A glutamate on one helix is the landmark of this site on a Staphylococcus sugar O-acetyltransferase. Beyond it, a loop leads on to a patch of strands and turns. The binder is an antibody Fv with a heavy chain (HC) and a light chain (LC), each numbered sequentially. Residues without a chain label belong to the target. All structures and binding effects here come from computation, not from experiment.

Target sequence: HQWYDANFDKDLEDERVRANDLCFDFNQTRPSDDTKRQAILTELFGYTLENVAINSPFDTDYGWNVNLGKNVFVNSNCYFMDGGGITIGNDVFIGPSCGFYTAHHPLTSKERNAGLELAQPITIGNNIWFGGNVVVTPGVTIGDGSV

Starting binder: VH: DVQLQESGPSLVKPSQTLSLTCSVTGDRRMRRGRSWIRKFPGNRLEYMGYVRPNGRTYYNPSLKSRISITRDTSKNQYYLDLNSVTTEDTATYYCANALLYYWGQGTLVTVSA VL: DIVLTQSPATLSVTPGNSVSLSCRASQSISVFLHWYQQKSHESPRLLIKYLAERVSGIPSRFSGSGSGTDFTLSINSVETEDFGMYFCQQGATDPYTFGGGTKLEIK

Predicted complex (target, then binder):
């Protein structure tokens, strides 16, 4: 059974709008206003951040399905497609223009209706440094200490 | 509209495990992070911990290793287990969303012989 | 743990008058201070988030102010439905902590 509940689909749309609005506000907030930027990120991700810095522009689909560890840096122009869940460990640096994609292109109308069923989680370990323009595809696991 | 409701026993004996369930109505499976808070007699509030959508947890160090917070996303239910309870664990227990914006009705749990 | 100290423990006020409730943090919590109201036999209700952001549906007579370690919840022209307990909560550092509360009662 792959039919979506109509209320479930509306809830997902509302959550995407919430995340889009928060990302818009974040990207319009001056980098020097660190207090406001951290409050927006806390609202977006839904938990206390421990030494997390993100450069604008930044976008994510939901926010609440992004799980960050301690001491995480995300450089500008990164996108987190977190529908399938993105977990990032401690001491991780992400260079500019990186994309983390938890979903593949739907192949059939049934698969499009299944939405998040086609999403696969991304798991990033600890002590990792990503360069610029990295694309991480659905279901990828990257172990500790990778560069 | 979404509502949170705690359920479980109202009386637990010392040394037993206190087990509570938080049920979310309105079929909002995508609302995943949930926190547990308790209010002691005398109006003191204590944040107990949370579970994130991916199952990652945070537990207040004051509860040490006595606490476990888990979830069943298919049932939209969240669970609190508190081991080795004493009379000092008598409190009203609440579930809430992760940032504590929306709270359930609360359930009073008394720990006594 | 960050300790939040609320004062006074009890405030008696005649409806129509204005009051200020104090919350002091043991260390800076930036703007991560939230205010809740709890009436008898009810769950806590969020009033103000992030220092001064009134939650949708909360009357404009409620306002928050302060900085860093010293925070104030102001209620302009108290109404009878405002009587009850008020708690501050910090969300800057895990574990989240709450103040001991201020009881607002009719005089």
């Amino acid at each position: 059974h792959q039919w979506y509940d109509a209320n479930f689909d509306k809830d997902l749309e509302d959550e995407r709008v919430r995340a889009n609005d928060l990302c818009f506000d974040f990207n319009q907030t001056r980098p020097s206003d660190d207090t406001k930027r951290q409050a927006i990120l806390t609202e977006l991700f839904g938990y206390t951040l421990e030494n997390v810095a993100i450069n604008s522009p930044f976008d994510t689909d939901y926010g609440w399905n992004v799980n960050l560890g301690k001491n995480v840096f995300v450089n500008s122009n990164c996108y987190f497609m977190d529908g399938g869940g993105i977990t990032i460990g401690n001491d991780v640096f992400i260079g500019p223009s990186c994309g983390f994609y938890t979903a593949h292109h739907p192949l059939t109308s049934k698969e499009r209706n299944a939405g998040l069923e086609l999403a696969q989680p991304i798991t990033i370990g600890n002590n990792i440094w990503f360069g610029g323009n990295v694309v991480v595809t659905p279901g990828v696991t990257i172990g500790d200490g990778s560069v | 509209d979404v509502q949170l409701q705690e359920s479980g026993p109202s009386l637990v004996k010392p040394s037993q495990t206190l087990s509570l369930t938080c049920s979310v109505t309105g079929d909002r499976r995508m609302r995943r992070g949930r926190s547990w808070i308790r209010k002691f007699p005398g109006n003191r509030l204590e944040y107990m911990g949370y579970v994130r959508p991916n199952g990652r947890t945070y537990y207040n160090p004051s509860l040490k290793s006595r606490i476990s917070i888990t979830r069943d996303t298919s049932k939209n239910q969240y669970y609190l287990d508190l081991n080795s309870v004493t009379t000092e664990d008598t409190a009203t227990y609440y579930c809430a969303n992760a940032l504590l914006y929306y709270w359930g009705q609360g359930t009073l749990v008394t720990v006594s012989a | 743990d960050i300790v939040l100290t609320q004062s006074p423990a009890t405030l008696s006020v005649t409806p129509g008058n204005s009051v200020s409730l104090s919350c002091r943090a043991s260390q800076s919590i930036s703007v991560f201070l939230h205010w809740y109201q709890q009436k008898s036999h009810e769950s806590p209700r969020l009033l103000i988030k992030y220092l001064a952001e009134r939650v949708s549906g909360i009357p404009s007579r409620f306002s928050g102010s302060g900085s860093g370690t010293d925070f104030t919840l102001s209620i302009n022209s108290v109404e009878t439905e405002d009587f009850g307990m008020y708690f501050c909560q910090q969300g800057a550092t895990d574990p989240y902590t709450f103040g001991g509360g201020t009881k607002l009662e009719i005089k």

In the starting model, the glutamate, Glu43, forms a salt bridge with LC Lys49 and hydrogen bonds with LC Tyr50 and HC Tyr101, while HC Leu99 rests against it. CDR-L1 lies along the same helix, CDR-L3 meets Thr48 in the loop, and CDR-H2 reaches Asn67, Leu68 and Thr87. Each mutant is built on the running best and compared with it.

## Mutant 1: LC Tyr96Arg

Predicted affinity for the target increases following LC Tyr96Arg. The CDR-L3 tyrosine donates or accepts a hydrogen bond at Thr48, whereas the arginine only grazes that residue. Elsewhere, HC Arg52 gains a hydrogen bond to Asn67. The local contacts do not explain the improvement, which may be indirect. This mutant becomes the running best.

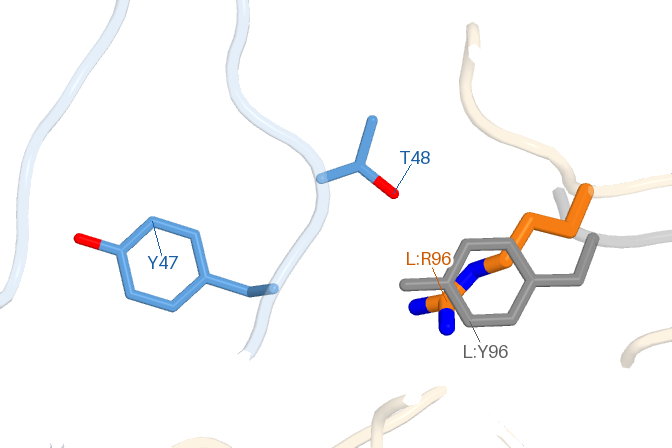
LC Tyr96Arg near Tyr47 and Thr48, with the old side chain in gray, the new one in orange and target residues in blue. These views use one predicted model apiece and draw its polar contacts as dashes; the text counts only contacts that most of the models share.

## Mutant 2: LC Ser30Pro and LC Arg96Ser

The bottom line on LC Ser30Pro with LC Arg96Ser is much poorer predicted binding. Beforehand, LC Ser30 in CDR-L1 just brushes Thr35, and LC Arg96 does likewise at Thr48. The mutant cannot be placed reliably, so its contacts are unknown. Proline may strain its loop, or serine may leave a gap, but the effects cannot be separated. Neither replacement is kept.

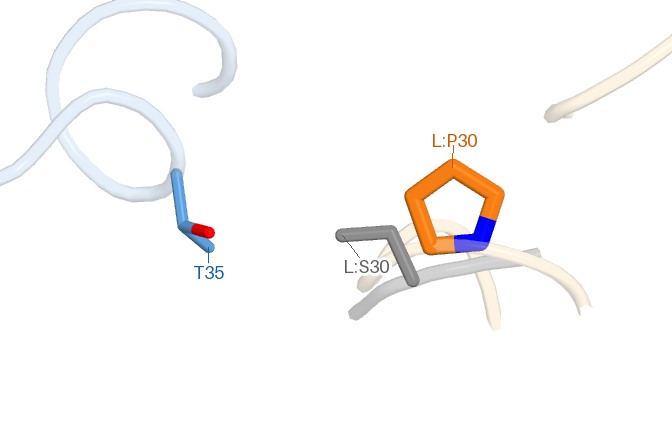
LC Ser30Pro near Thr35, with the mutant laid onto the earlier design's pose.

## Mutant 3: HC Pro53Leu and LC Thr93Tyr

With HC Pro53Leu and LC Thr93Tyr, modelled binding is greatly diminished. The CDR-H2 proline sits against Trp64, and the CDR-L3 threonine has only a glancing contact with Thr48. Both replacements add bulk and could crowd the interface, although no trustworthy pose emerges to test that idea. The pair is dropped.

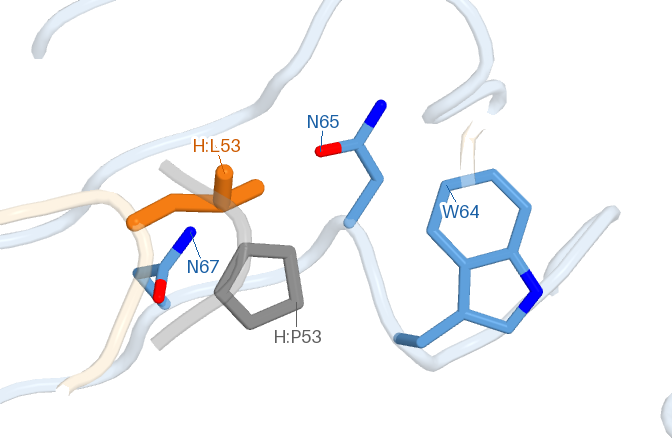
HC Pro53Leu beside Trp64, Asn65 and Asn67.

## Mutant 4: LC Tyr50Glu and LC Gly91Lys

Following LC Tyr50Glu and LC Gly91Lys, predicted affinity falls far below that of the running best. LC Tyr50, in CDR-L2, covers Ala39 and Glu43 and hydrogen bonds to the latter. A glutamate would remove the ring and bring negative charge toward an acid. The lysine, meanwhile, puts a long charged chain where a CDR-L3 glycine hardly reaches Thr48. Either could be responsible, and the mutant's pose is uncertain. Both are discarded.

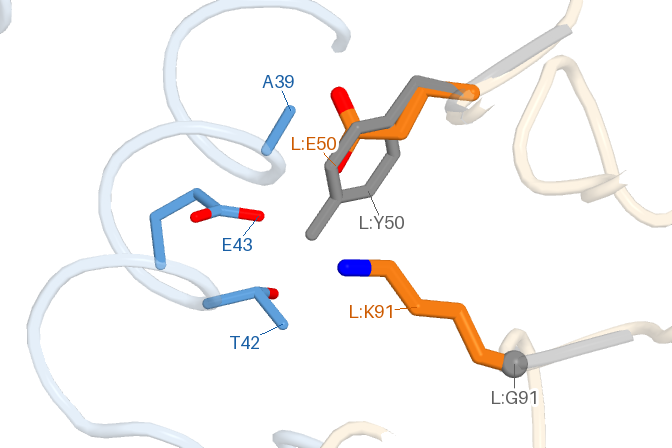
LC Tyr50Glu and LC Gly91Lys with Ala39, Thr42 and Glu43, the mutant laid onto the earlier design's pose.

## Mutant 5: HC Leu99Val and HC Tyr101Lys

The verdict on HC Leu99Val with HC Tyr101Lys is far weaker computed binding. In the running best, the CDR-H3 leucine nestles against Thr42, Glu43, Gly46 and Tyr47, and the tyrosine both leans on Glu43 and hydrogen bonds to it. Valine has less reach, and lysine offers a complementary charge but no ring. Lost packing is a plausible cause, though there is no dependable pose to confirm it. The running best stands.

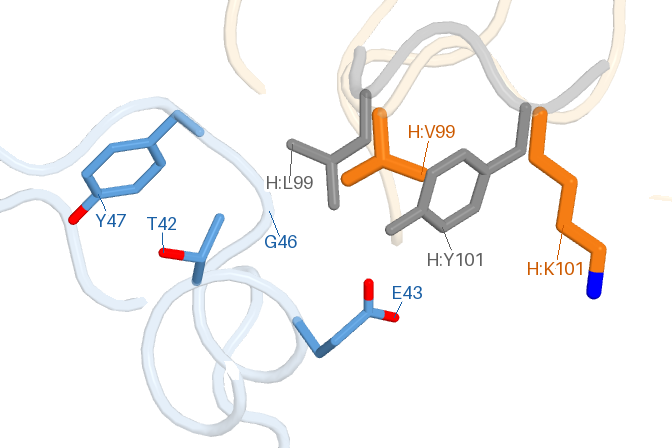
HC Leu99Val and HC Tyr101Lys with Thr42, Glu43, Gly46 and Tyr47, the mutant laid onto the earlier design's pose.

## Mutant 6: HC Pro53Thr and HC Asn54Asp

With HC Pro53Thr and HC Asn54Asp, predicted binding is enhanced. Where the proline lies against Trp64, the threonine hydrogen bonds to Asn65 and Asn67. At HC position 54, the hydrogen bond shifts from Asn67 to Thr87, and the aspartate packs against both.

Nearby, HC Arg56 gains hydrogen bonds to the backbone of Leu68 and Ile88. In exchange, HC Arg52 loses its bond to Asn67, HC Arg32 leaves Arg18, and HC Leu99 leaves Thr42. Small polar side chains appear to suit this patch of amides and hydroxyls, but the credit belongs to the pair. Both are carried forward.

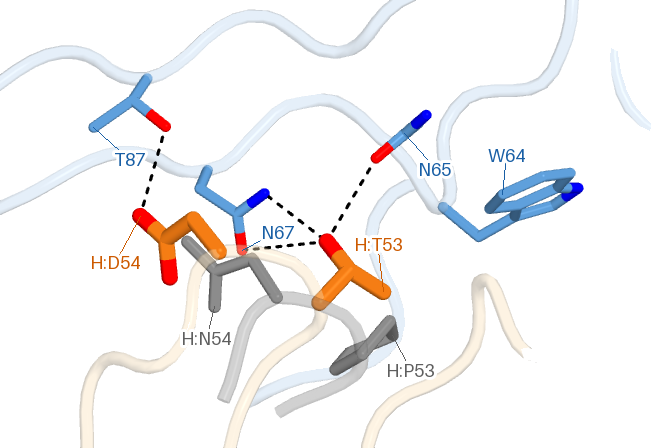
HC Pro53Thr and HC Asn54Asp with Trp64, Asn65, Asn67 and Thr87.

## Mutant 7: HC Arg28Phe

Predicted affinity is roughly maintained following HC Arg28Phe. The CDR-H1 arginine forms a salt bridge with Asp5, while the phenylalanine finds no lasting partner. HC Leu99 regains Thr42. The salt bridge may be worth little, as is common for exposed ion pairs, or the regained packing may offset its loss. The arginine stays.

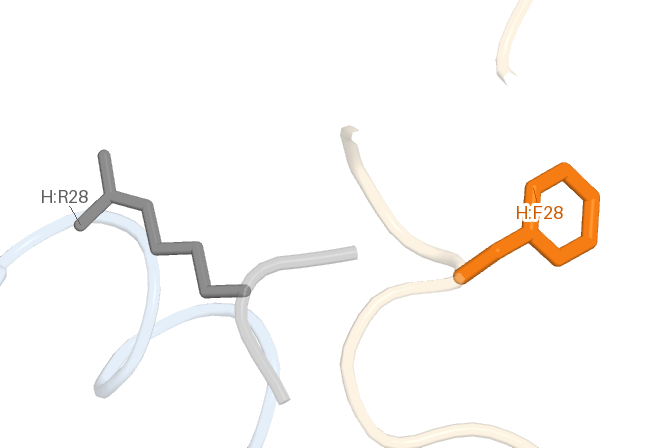
HC Arg28Phe, with the old binder laid onto the new pose and no target residue close enough to draw.

## Mutant 8: HC Arg29Lys and LC Phe32Val

The bottom line on HC Arg29Lys with LC Phe32Val is poorer predicted binding. The CDR-H1 arginine lies against Phe8, a contact lysine does not hold. In CDR-L1, the phenylalanine spans Gln38, Ala39 and Thr42, but valine reaches only Ala39.

Some new contacts form, including HC Tyr50 against Tyr47, while the hydrogen bonds from HC Asp54 to Thr87 and from HC Arg56 to Leu68 disappear. Both replacements shrink the contact surface, so either may contribute. Neither is retained.

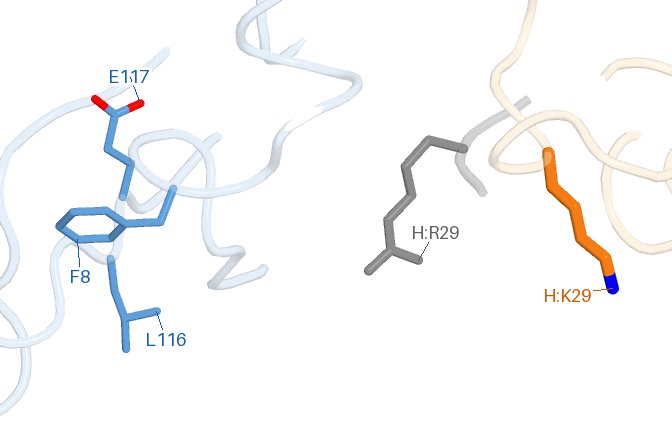
HC Arg29Lys with Phe8, Leu116 and Glu117.

## Mutant 9: HC Arg52Phe and LC Asp94Pro

With HC Arg52Phe and LC Asp94Pro, modelled binding is sharply diminished. HC Arg52 runs along Tyr47 and Asn67 and hydrogen bonds to the Leu68 backbone, which a phenylalanine side chain cannot do. LC Asp94 rests on Thr48, and proline there could reshape CDR-L3. These remain conjectures, since the mutant has no convincing pose. It is set aside.

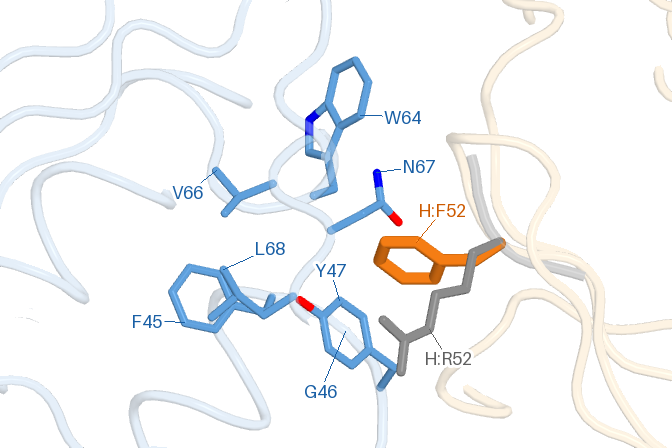
HC Arg52Phe with target residues including Tyr47, Trp64, Asn67 and Leu68, the mutant laid onto the earlier design's pose.

## Mutant 10: HC Arg52Ser and LC Phe32Met

Following HC Arg52Ser and LC Phe32Met, predicted affinity decreases steeply. Serine keeps none of the arginine's contacts with Tyr47, Asn67 and Leu68. Methionine holds Thr42 but gives up Gln38 and Ala39. New contacts, such as HC Arg56 against Asn67, do not compensate.

Every mutant so far that alters HC Arg52 or LC Phe32 fares worse. This suggests that the arginine's reach and the ring's breadth matter, although neither is tested alone. Both residues remain.

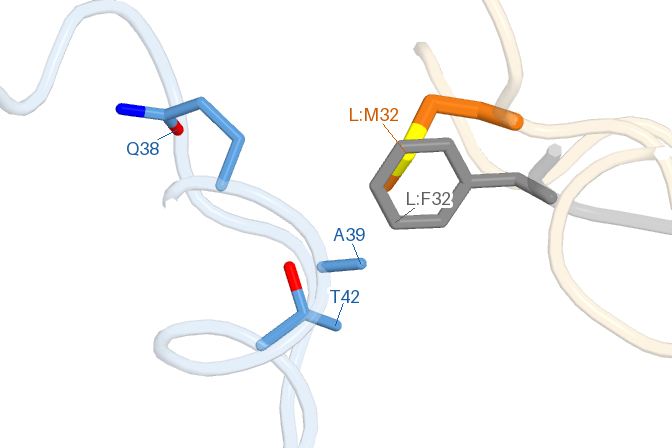
LC Phe32Met with Gln38, Ala39 and Thr42.

## Mutant 11: HC Ala98Gly and LC Gly91Phe

The verdict on HC Ala98Gly with LC Gly91Phe is improved computed binding. HC position 98, in CDR-H3, only skims Gly46 before and after. LC position 91 goes from scarcely meeting Thr48 to packing against Thr42 and making a backbone hydrogen bond with Thr48.

LC Tyr50 also gains Thr42 and a hydrogen bond to the Glu43 backbone, and HC Arg28 settles on Asp11, while LC Asp94 leaves Thr48. The ring seems to fill spare room beside the helix, though the glycine may help too. The pair enters the running best.

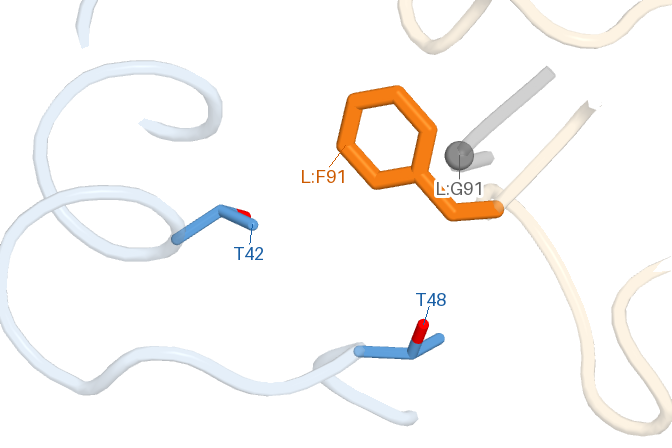
LC Gly91Phe with Thr42 and Thr48.

## Mutant 12: HC Leu99Asp and LC Arg96Lys

With HC Leu99Asp and LC Arg96Lys, predicted binding is greatly diminished. The leucine's packing against Glu43, Gly46 and Tyr47 gives way to a salt bridge with Arg18, which leaves the aspartate close to the like charge of Glu43. At LC position 96, contact is marginal with either side chain.

LC Phe32 and LC Tyr50 both lose Thr42, and HC Arg56 swaps the backbone of Leu68 for that of Asn67. Repulsion and lost packing probably outweigh the new ion pair, but the lysine may share the blame. Neither is adopted.

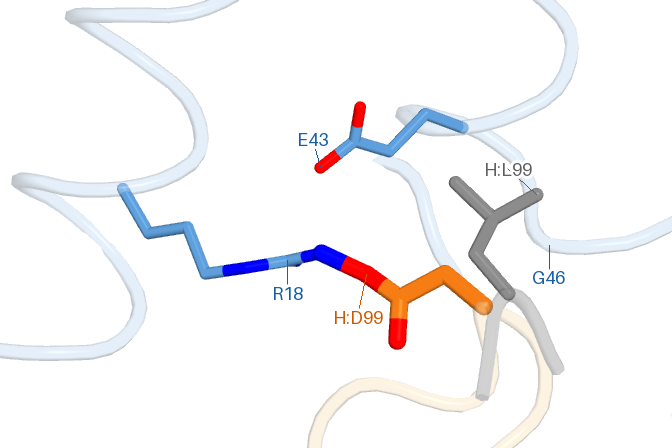
HC Leu99Asp with Arg18, Glu43 and Gly46, the old binder laid onto the new pose.

## Mutant 13: HC Gly33Val

Predicted affinity is about level with the running best following HC Gly33Val. The CDR-H1 glycine makes no sustained contact, and valine just reaches Gly46 and Tyr47. Meanwhile, HC Leu99 loses Tyr47 and HC Arg28 loses Asp11. The added bulk seems to be tolerated without net benefit, and the glycine stays.

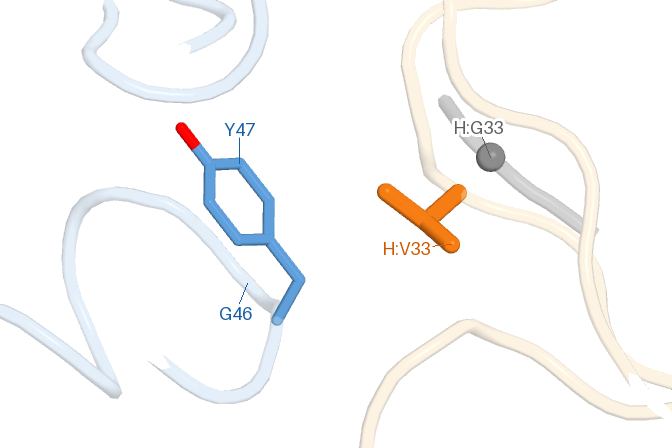
HC Gly33Val with Gly46 and Tyr47.

## Mutant 14: LC Phe91Trp

The bottom line on LC Phe91Trp is poorer predicted binding. Tryptophan keeps Thr42, still hydrogen bonds to Thr48, and extends to Gly46 and Tyr47. However, HC Leu99 loses Tyr47, HC Asp54 loses its bond to Thr87, and HC Arg56 again trades Leu68 for Asn67. The larger ring apparently gains contacts at the expense of the rest of the interface. Phenylalanine is retained.

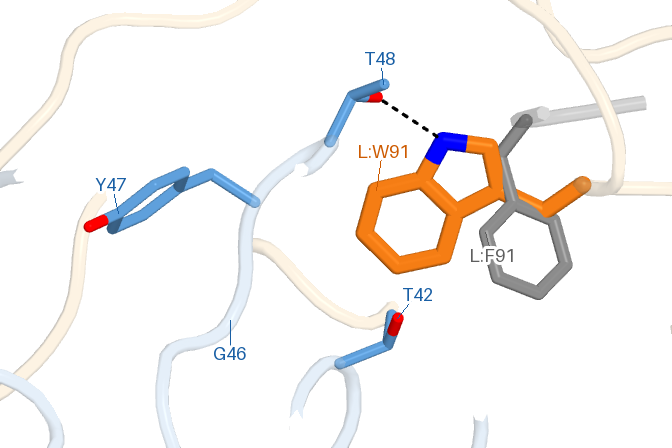
LC Phe91Trp with Thr42, Gly46, Tyr47 and Thr48.

## Mutant 15: HC Leu99Ser

With HC Leu99Ser, modelled binding is strongly diminished. Leucine covers Glu43, Gly46 and Tyr47, whereas serine merely brushes Gly46. LC Tyr50 loses Thr42, and LC Phe91 loses its backbone bond with Thr48, though LC Asp94 gains a bond there.

This lone replacement isolates the position. Together with the valine and aspartate mutants, it suggests that a nonpolar side chain with leucine's reach is needed here. The leucine is kept.

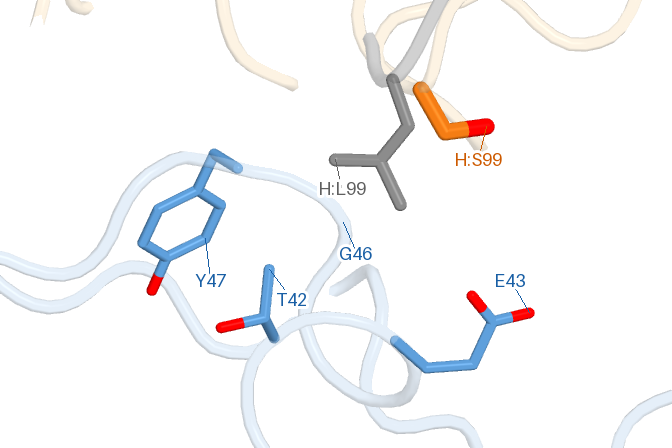
HC Leu99Ser with Thr42, Glu43, Gly46 and Tyr47.

## What this target wants

The best design overall is mutant 11, which carries HC Pro53Thr, HC Asn54Asp, HC Ala98Gly, LC Gly91Phe and LC Tyr96Arg. It is predicted to bind far better than the starting antibody, and its interface is modelled with confidence.

Final binder: VH: DVQLQESGPSLVKPSQTLSLTCSVTGDRRMRRGRSWIRKFPGNRLEYMGYVRTDGRTYYNPSLKSRISITRDTSKNQYYLDLNSVTTEDTATYYCANGLLYYWGQGTLVTVSA VL: DIVLTQSPATLSVTPGNSVSLSCRASQSISVFLHWYQQKSHESPRLLIKYLAERVSGIPSRFSGSGSGTDFTLSINSVETEDFGMYFCQQFATDPRTFGGGTKLEIK

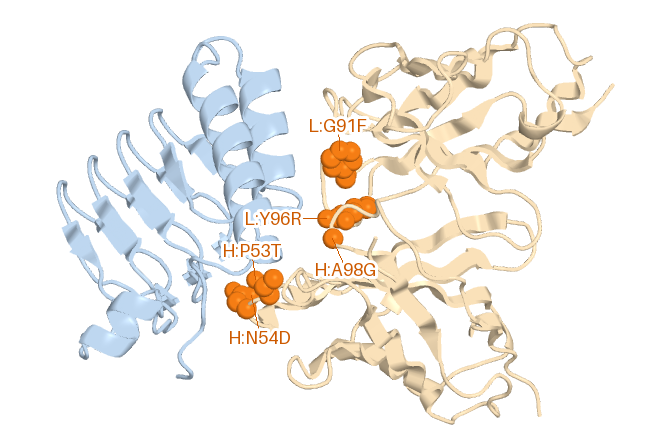
The whole final complex, with the target in pale blue, the binder in pale orange and side chains that differ from the start as orange spheres.

Around Glu43, the predictions favor close packing combined with polar partners. HC Leu99 has the clearest support, and it is flanked by the hydrogen-bonding rings of HC Tyr101 and LC Tyr50 and the positive charge of LC Lys49. Along the helix, they favor broad rings at LC positions 32 and 91, with phenylalanine preferred over tryptophan at 91. Arginine is favored at LC position 96, for reasons its contacts leave unclear.

Across Asn65, Asn67, Leu68, Thr87 and Ile88, the models prefer hydrogen bonding: small polar residues at HC positions 53 and 54, and long arginines at 52 and 56 that reach the target's backbone. HC positions 28 and 33 each tolerate the replacement tried.

The predictions argue against shortening HC Leu99 or adding bulk that disturbs neighboring contacts. On the weaker evidence of paired replacements, they also discourage placing acids near Glu43, removing the rings that cover the helix, or giving up HC Arg52.